# A Minibinder on a Bragavirus Baseplate Hub Subunit

Let's begin with a tyrosine. It sat on a helix of our target, the baseplate hub subunit from Bragavirus, among leucines, isoleucines and a tryptophan, and it made hydrogen bonds to the backbone of an 83-residue minibinder. Every structure and binding outcome here was computed, and nothing was measured.

The target: MFEITCNDLIYKARYFTLDEYEATLLKITDNNIKEAITTLLIDCVDSYDTNLPKHYAECIFLKLWAHSLGGVTKDLNGVFVNFNYIESPAEKGFIYKIENLSLKMRYPKLFEDSDKLEMVINCIDSVILENETEIKIQDLSSEDIEALYSLLTKDSIIALRDELLRPKPYIAFPLDGEIHKIEGFKNLLEVIDE

The starting binder: SARLRRDLKATIDMYARAQVLGVEVTALKESDEAEAAVTGSGDRRDDLEDNIAKLRVFLGGNVQILAMLAARRDELRERIANS

The predicted pose of the binder on its target:
């Protein structure tokens, strides 16, 4: 057992086994990378919350991966880097203003970013009216939902998409007198695997 | 020594399975690469490139796992030879 932290969250975790790694590869060969990663998290991280934002889930997975492959530390060009210090932005949502109302947005969950338009729609939690009344999206009538979607311009959808995708796990470390940063799930996983 | 031989067989079997699965993941990556080469820019091409990157990452982990299994196999062979 070891400890994984992400912002204020503290999880107890175990290493994945070689049998679990093999099962992961089997799911990947069945073209199901999402299930492979999700299953490892659920099985290895005690009380793992599947509703976490993607950037939290990615941070937690990267630490699980590093610990299980026996390398939470690595020498990068003479600098000792500790992958336990991978960080995630703490924000779980944001407010987006359009004309006379605001959208209360949540960041997407792991793998909710496969269809970018669907991601934007699914990440609307509530509408905040001019009088500051907050109405959850599930409480809107079909007519109100249709009116809301008609207010979403191409530019609004692009801005929302870009902000929804902006938070990423990262690690910062000094190298040659400068602060270097490795950002993003793929880049961090690649460095752990090297 | 019966335990050592059982552990050696299990390690050899696990290495072979992980090796076969690595070949299969490589084939998936190569199939996506071939499709990407003939797909013009757009959403399908972007999806293929994302999948290729993910498969490449998992193949890197497979190399590490195979190395660990080979080392354990060699260790067990030496212990059996010295028992």
């Amino acid at each position: 057992m070891f400890e994984i932290t992400c912002n204020d969250l503290i999880y107890k975790a175990r290493y994945f086994t070689l049998d679990e790694y093999e099962a992961t590869l089997l799911k990947i060969t069945d073209n199901n990378i999402k299930e492979a990663i999700t299953t490892l998290l659920i099985d290895c991280v005690d009380s793992y919350d599947t509703n976490l934002p993607k950037h939290y889930a990615e941070c937690i997975f990267l630490k699980l991966w590093a610990h299980s492959l026996g390398g939470v530390t690595k020498d990068l060009n003479g600098v000792f880097v500790n992958f336990n210090y991978i960080e995630s932005p703490a924000e779980k949502g944001f407010i987006y203003k359009i004309e006379n109302l605001s959208l209360k947005m949540r960041y997407p969950k792991l793998f909710e970013d496969s269809d970018k338009l669907e991601m934007v729609i699914n990440c609307i939690d509530s509408v905040i009216l001019e009088n500051e009344t907050e109405i959850k999206i599930q409480d809107l009538s079909s007519e109100d939902i249709e009116a809301l979607y008609s207010l979403l311009t191409k530019d609004s959808i692009i801005a929302l998409r870009d902000e929804l995708l902006r938070p990423k796990p990262y690690i910062a470390f000094p190298l040659d007198g400068e602060i270097h940063k490795i950002e993003g799930f793929k880049n961090l996983l690649e460095v752990i695997d090297e | 020594s019966a335990r050592l031989r059982r552990d050696l067989k299990a390690t050899i079997d696990m290495y072979a399975r992980a090796q076969v699965l690595g070949v299969e993941v490589t084939a998936l990556k190569e199939s996506d690469e071939a499709e990407a080469a003939v797909t013009g820019s757009g959403d399908r091409r972007d999806d293929l490139e994302d999948n290729i990157a993910k498969l490449r990452v998992f193949l890197g982990g497979n190399v590490q796992i195979l190395a660990m299994l080979a080392a354990r196999r060699d260790e067990l062979r030496e212990r059996i030879a010295n028992s």

Each step made swaps in the template, meaning the best design up to that point.

## The rim of the site

Step one was I12Q/D50L, and the variant's predicted grip on the target was far looser than before. Neither binder position had held a steady target contact, and the variant could not be placed with confidence, so contacts don't explain this. Perhaps I12 supported the binder's own fold.

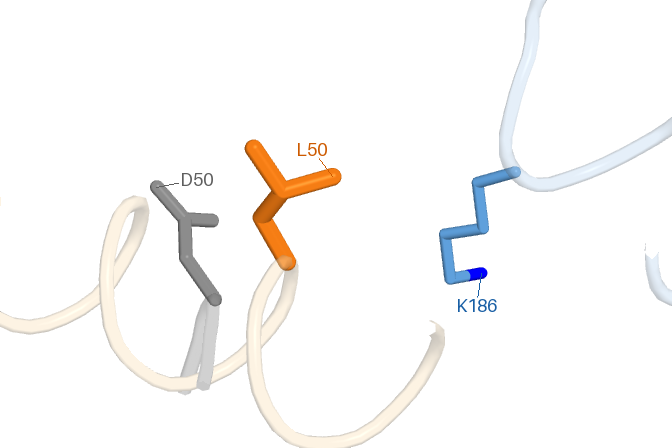
D50L beside target K186, with the old side chain gray, the new one orange and the target's residues blue. Each close-up shows one of several predicted models, with close polar atoms joined by dashes; only those that persist from model to model count as bonds in the text.

Next, a quick pass on R17K/G61Y: it seemed to hurt predicted binding badly. Binder R17 had formed a salt bridge with target E22, while G61 had just brushed target Y21 and D193. No reliable pose remained. Lysine keeps the charge with less reach, and tyrosine needs much more room than glycine, so either could have been responsible.

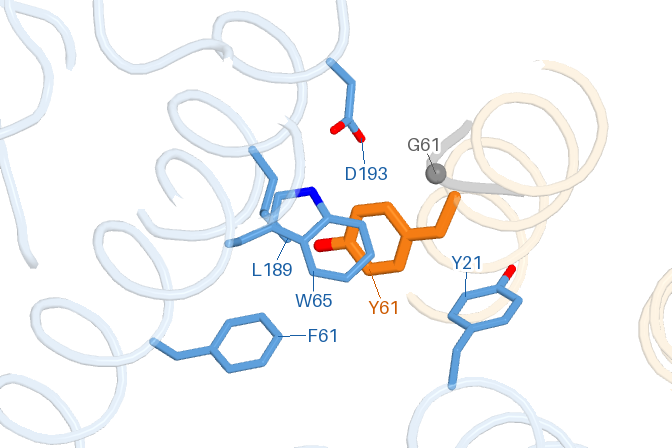
G61Y among target Y21, F61, W65, L189 and D193.

For L21I/F58I, modelled binding was far weaker than the template's. Binder L21 had rested against target E22, L25 and L26, and F58 had nestled among target I28, I33, I37 and W65. The variant's placement was uncertain. Both swaps stayed hydrophobic, which suggested that shape mattered too.

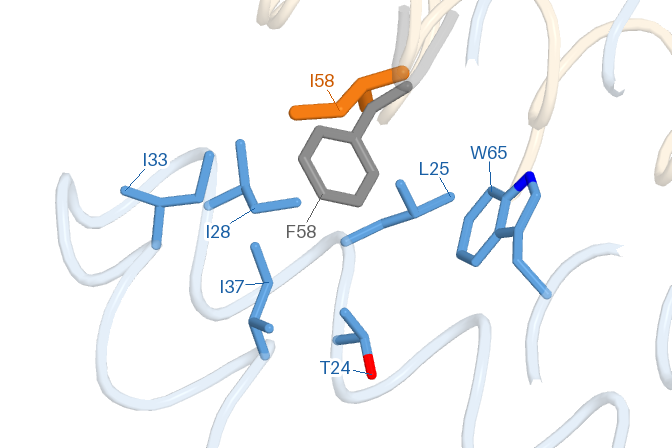
F58I amid target T24, L25, I28, I33, I37 and W65.

So, R17A/N62E versus the template: the variant was predicted to bind far more weakly, with no trustworthy pose. Alanine could not keep the salt bridge to target E22. Binder N62 had lain against target Y21, and a glutamate there may have brought unwelcome charge toward an already acidic helix.

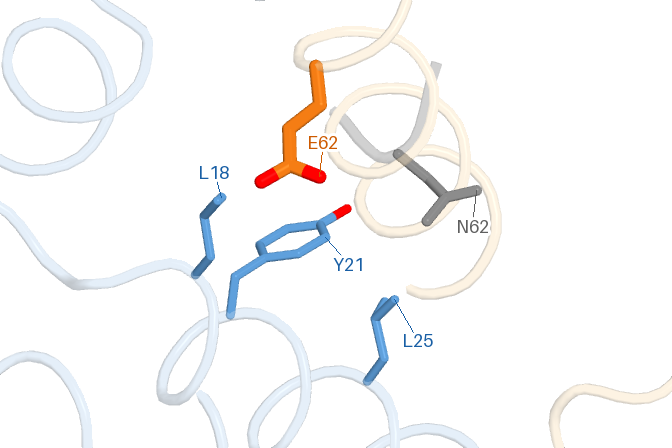
N62E, overlaid on the template's pose, with target L18, Y21 and L25.

With R17K/E24L, the computed grip was much looser. Binder E24 had touched target T29, and R17 had paired with target E22, but the new contacts could not be read reliably. Every variant that changed R17 had fared badly, which hinted at a role for arginine, though it was never changed alone.

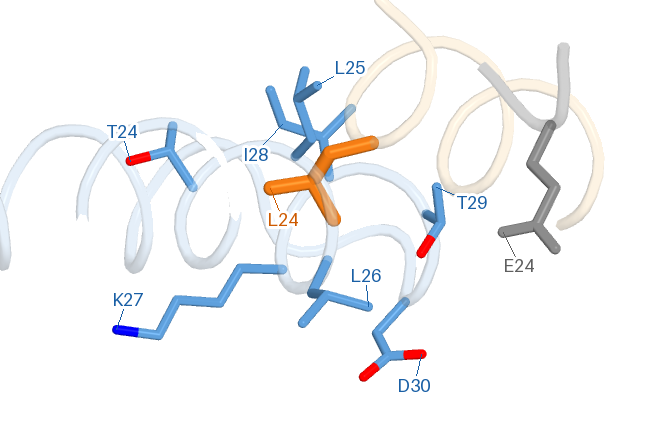
E24L, overlaid on the template's pose, along target residues T24 through D30.

## The target's leucines

A quick look at I65V/L69S: it appeared to do serious harm to predicted binding. Both binder residues had leaned on target L18, and I65 had also reached target Y21. The variant found no convincing position. A shorter valine and a polar serine would probably have covered that greasy patch less well.

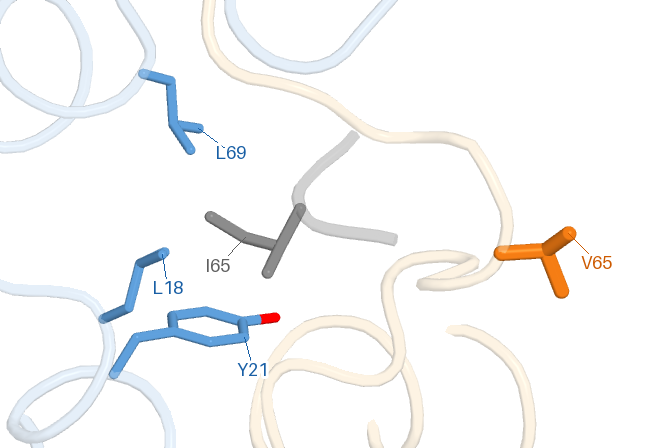
I65V, overlaid on the template's pose, near target L18, Y21 and L69.

Then came L21I/A53M, whose expected binding fell far below the template's. Binder L21 had lain across target E22, L25 and L26, and A53 had sat against target K186. Without a dependable pose, we could only guess: isoleucine branches near the backbone and suits helices less well, while methionine may have crowded alanine's spot.

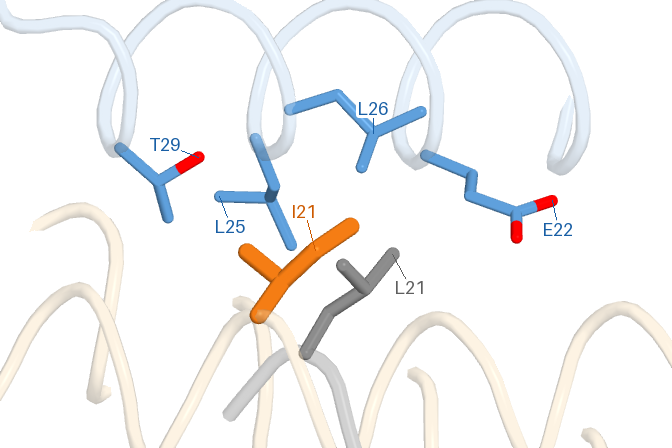
L21I facing target E22, L25, L26 and T29.

## Between target Y21 and D193

How did F58Y/G60L compare with the template? It bound far more weakly in the prediction, and its placement was unresolved. Tyrosine would have carried a hydroxyl into the hydrophobic pocket around target I37 and W65. Leucine added bulk where binder G60 had only grazed target D193. Either might have spoiled the fit.

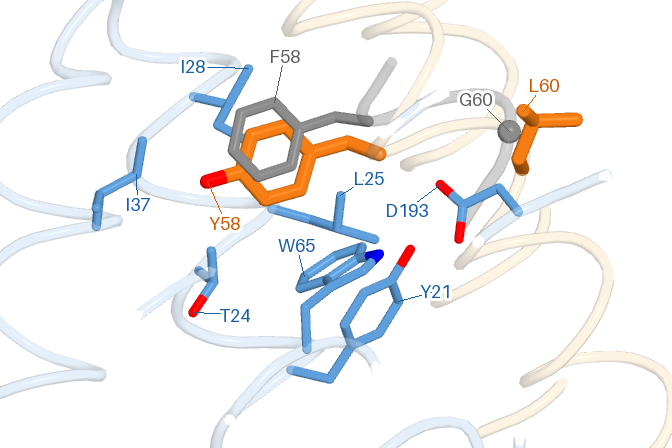
F58Y/G60L with target Y21, I28, I37, W65 and D193 among the surrounding residues.

The G60H/N62Y variant's modelled hold on the target was far looser than the template's. Two rings replaced small binder residues, one near target D193 and one against target Y21. No clear pose emerged, so crowding was a plausible reading, but only that.

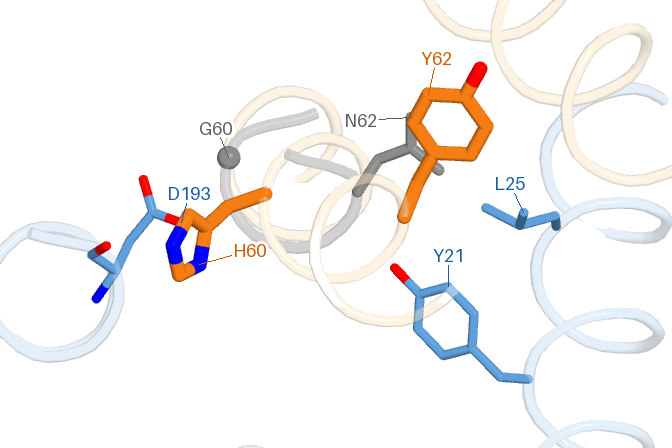
G60H/N62Y near target Y21, L25 and D193.

Briefly, N62L/Q64R: it seemed to cost a great deal of predicted binding. Binder N62 had hydrogen-bonded through its backbone to target Y21, and Q64 had bonded to the backbone of target D193. The variant could not be positioned reliably, perhaps because neither replacement suited this small polar network.

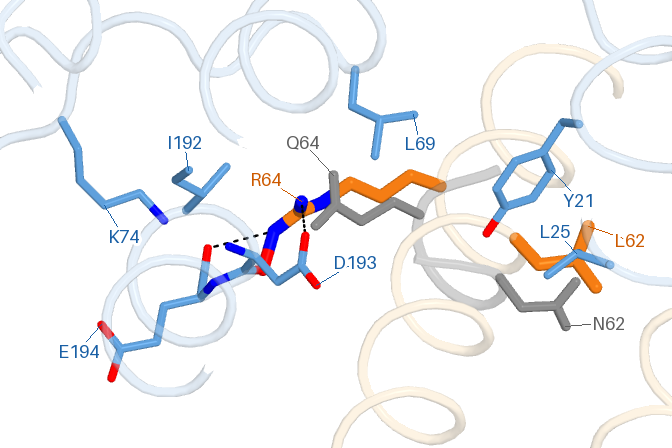
N62L/Q64R with target Y21, L25, L69, K74 and I192 through E194.

## The patch around target I33 and L189

That brought us to K54I/I65M, whose computed binding was far stronger than the template's. Binder K54 had touched only target I33, whereas isoleucine reached I33, I37 and F185, plausibly a better match for that oily patch than a charged side chain. Binder M65 kept target L18 and traded Y21 for E22.

Elsewhere, binder D43 gained a salt bridge to target R161, and F58 settled against target Y21, although N62 lost its hydrogen bond there. Neither swap could take sole credit, and both went into the template.

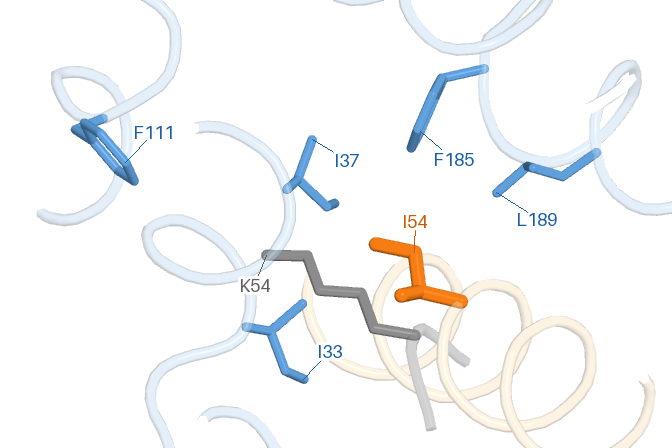
K54I among target I33, I37, F111, F185 and L189.

So, V25F/V57L versus this new template: the variant was predicted to bind more weakly. Binder F25 added target L25 to its contact with I28, and L57 added target F61 to W65, L189 and D193. But binder E24 and L28 both lost target T29, L28 also lost I28, and binder D43 came near the like-charged target D115. The extra bulk may have nudged neighbors out of place. The template stayed as it was.

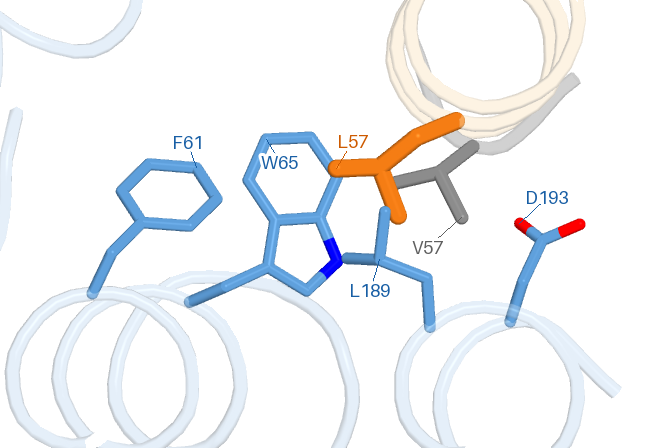
V57L beside target F61, W65, L189 and D193.

## The flanks, from target E22 to K186

With A18L/E24Q, the predicted grip was tighter than before. Binder A18 had made no steady contact, but leucine reached target E22, presumably along the carbon part of its side chain. Binder Q24 kept the contact with target T29 while shedding a negative charge. Binder N62 also regained its hydrogen bond to target Y21, and M65 picked up target L69. Both swaps were carried forward.

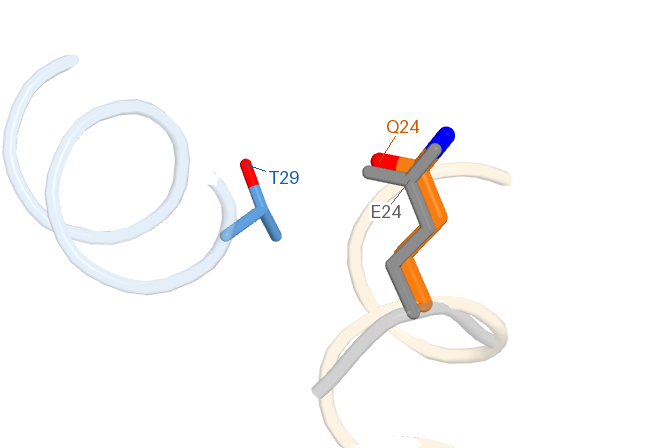
E24Q next to target T29.

A quick pass on D32F/D50L: it seemed to help modelled binding. Neither aspartate had offered much contact. Now binder F32 met target I33, and L50 lay against target F185 and K186. That wider hydrophobic surface apparently outweighed the loss of salt bridges to target R161 and K116, and both swaps joined the template.

You may remember D50L from step one. Its showing here cast suspicion on I12Q, though the template had also changed in between.

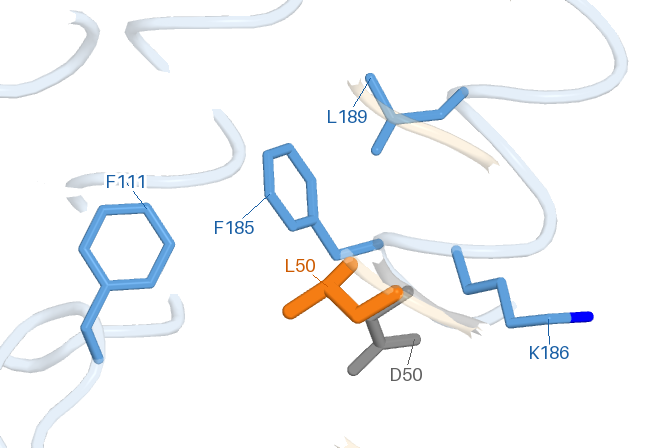
D50L among target F111, F185, K186 and L189.

For L21Y/L50F, expected binding was weaker than the template's. Binder Y21 added target E22 and T29 to the leucine's contacts. Binder F50 kept target F185 but left K186 for I37 and F111. Meanwhile, binder M14, L28 and E49 lost contacts, though others appeared, including a salt bridge from R56 to target E190. The rings may have shifted the fit, but the contacts gave no clear explanation. Neither swap was kept.

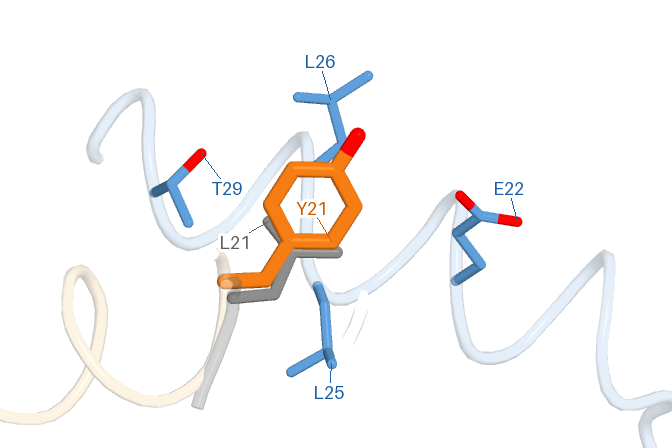
Binder swap L21Y facing target E22, L25, L26 and T29.

## The whole interface

The best design carried A18L/E24Q/D32F/D50L/K54I/I65M, and its predicted binding was far stronger than the starting binder's, with a confidently modelled interface.

Its sequence: SARLRRDLKATIDMYARLQVLGVQVTALKESFEAEAAVTGSGDRRDDLELNIAILRVFLGGNVQMLAMLAARRDELRERIANS

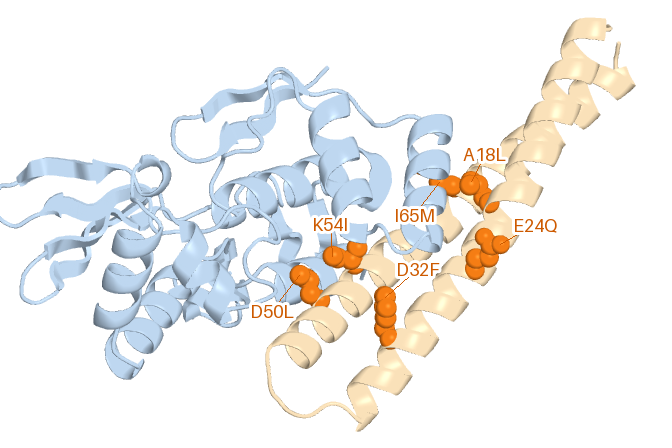
The final complex, with the target pale blue, the binder pale orange and side chains that differ from the start as orange spheres.

So what did this target want? The predictions favored a hydrophobic center, with binder F58 among target Y21, L25, I28, F61 and W65, and moderately sized L21, V25 and V57 alongside. They favored extending that surface with binder F32 and I54 at target I33, L50 at target F185, L18 at target E22, and M65 over target L18 and Y21. For polar residues, they favored binder R17 paired with target E22, N62 against target Y21, and glutamines at 24 and 64.

They disfavored variants that replaced binder R17, F58 or N62, put bulk on G60 or G61, made I12 or L69 polar, or placed aromatic rings at 21, 25 or 50. Since the swaps came in pairs, each of those cautions remained an inference. Overall, the predictions favored hydrophobic side chains where charged ones had faced oily surface, while further enlarging residues that already fitted could add contacts and still lower expected affinity.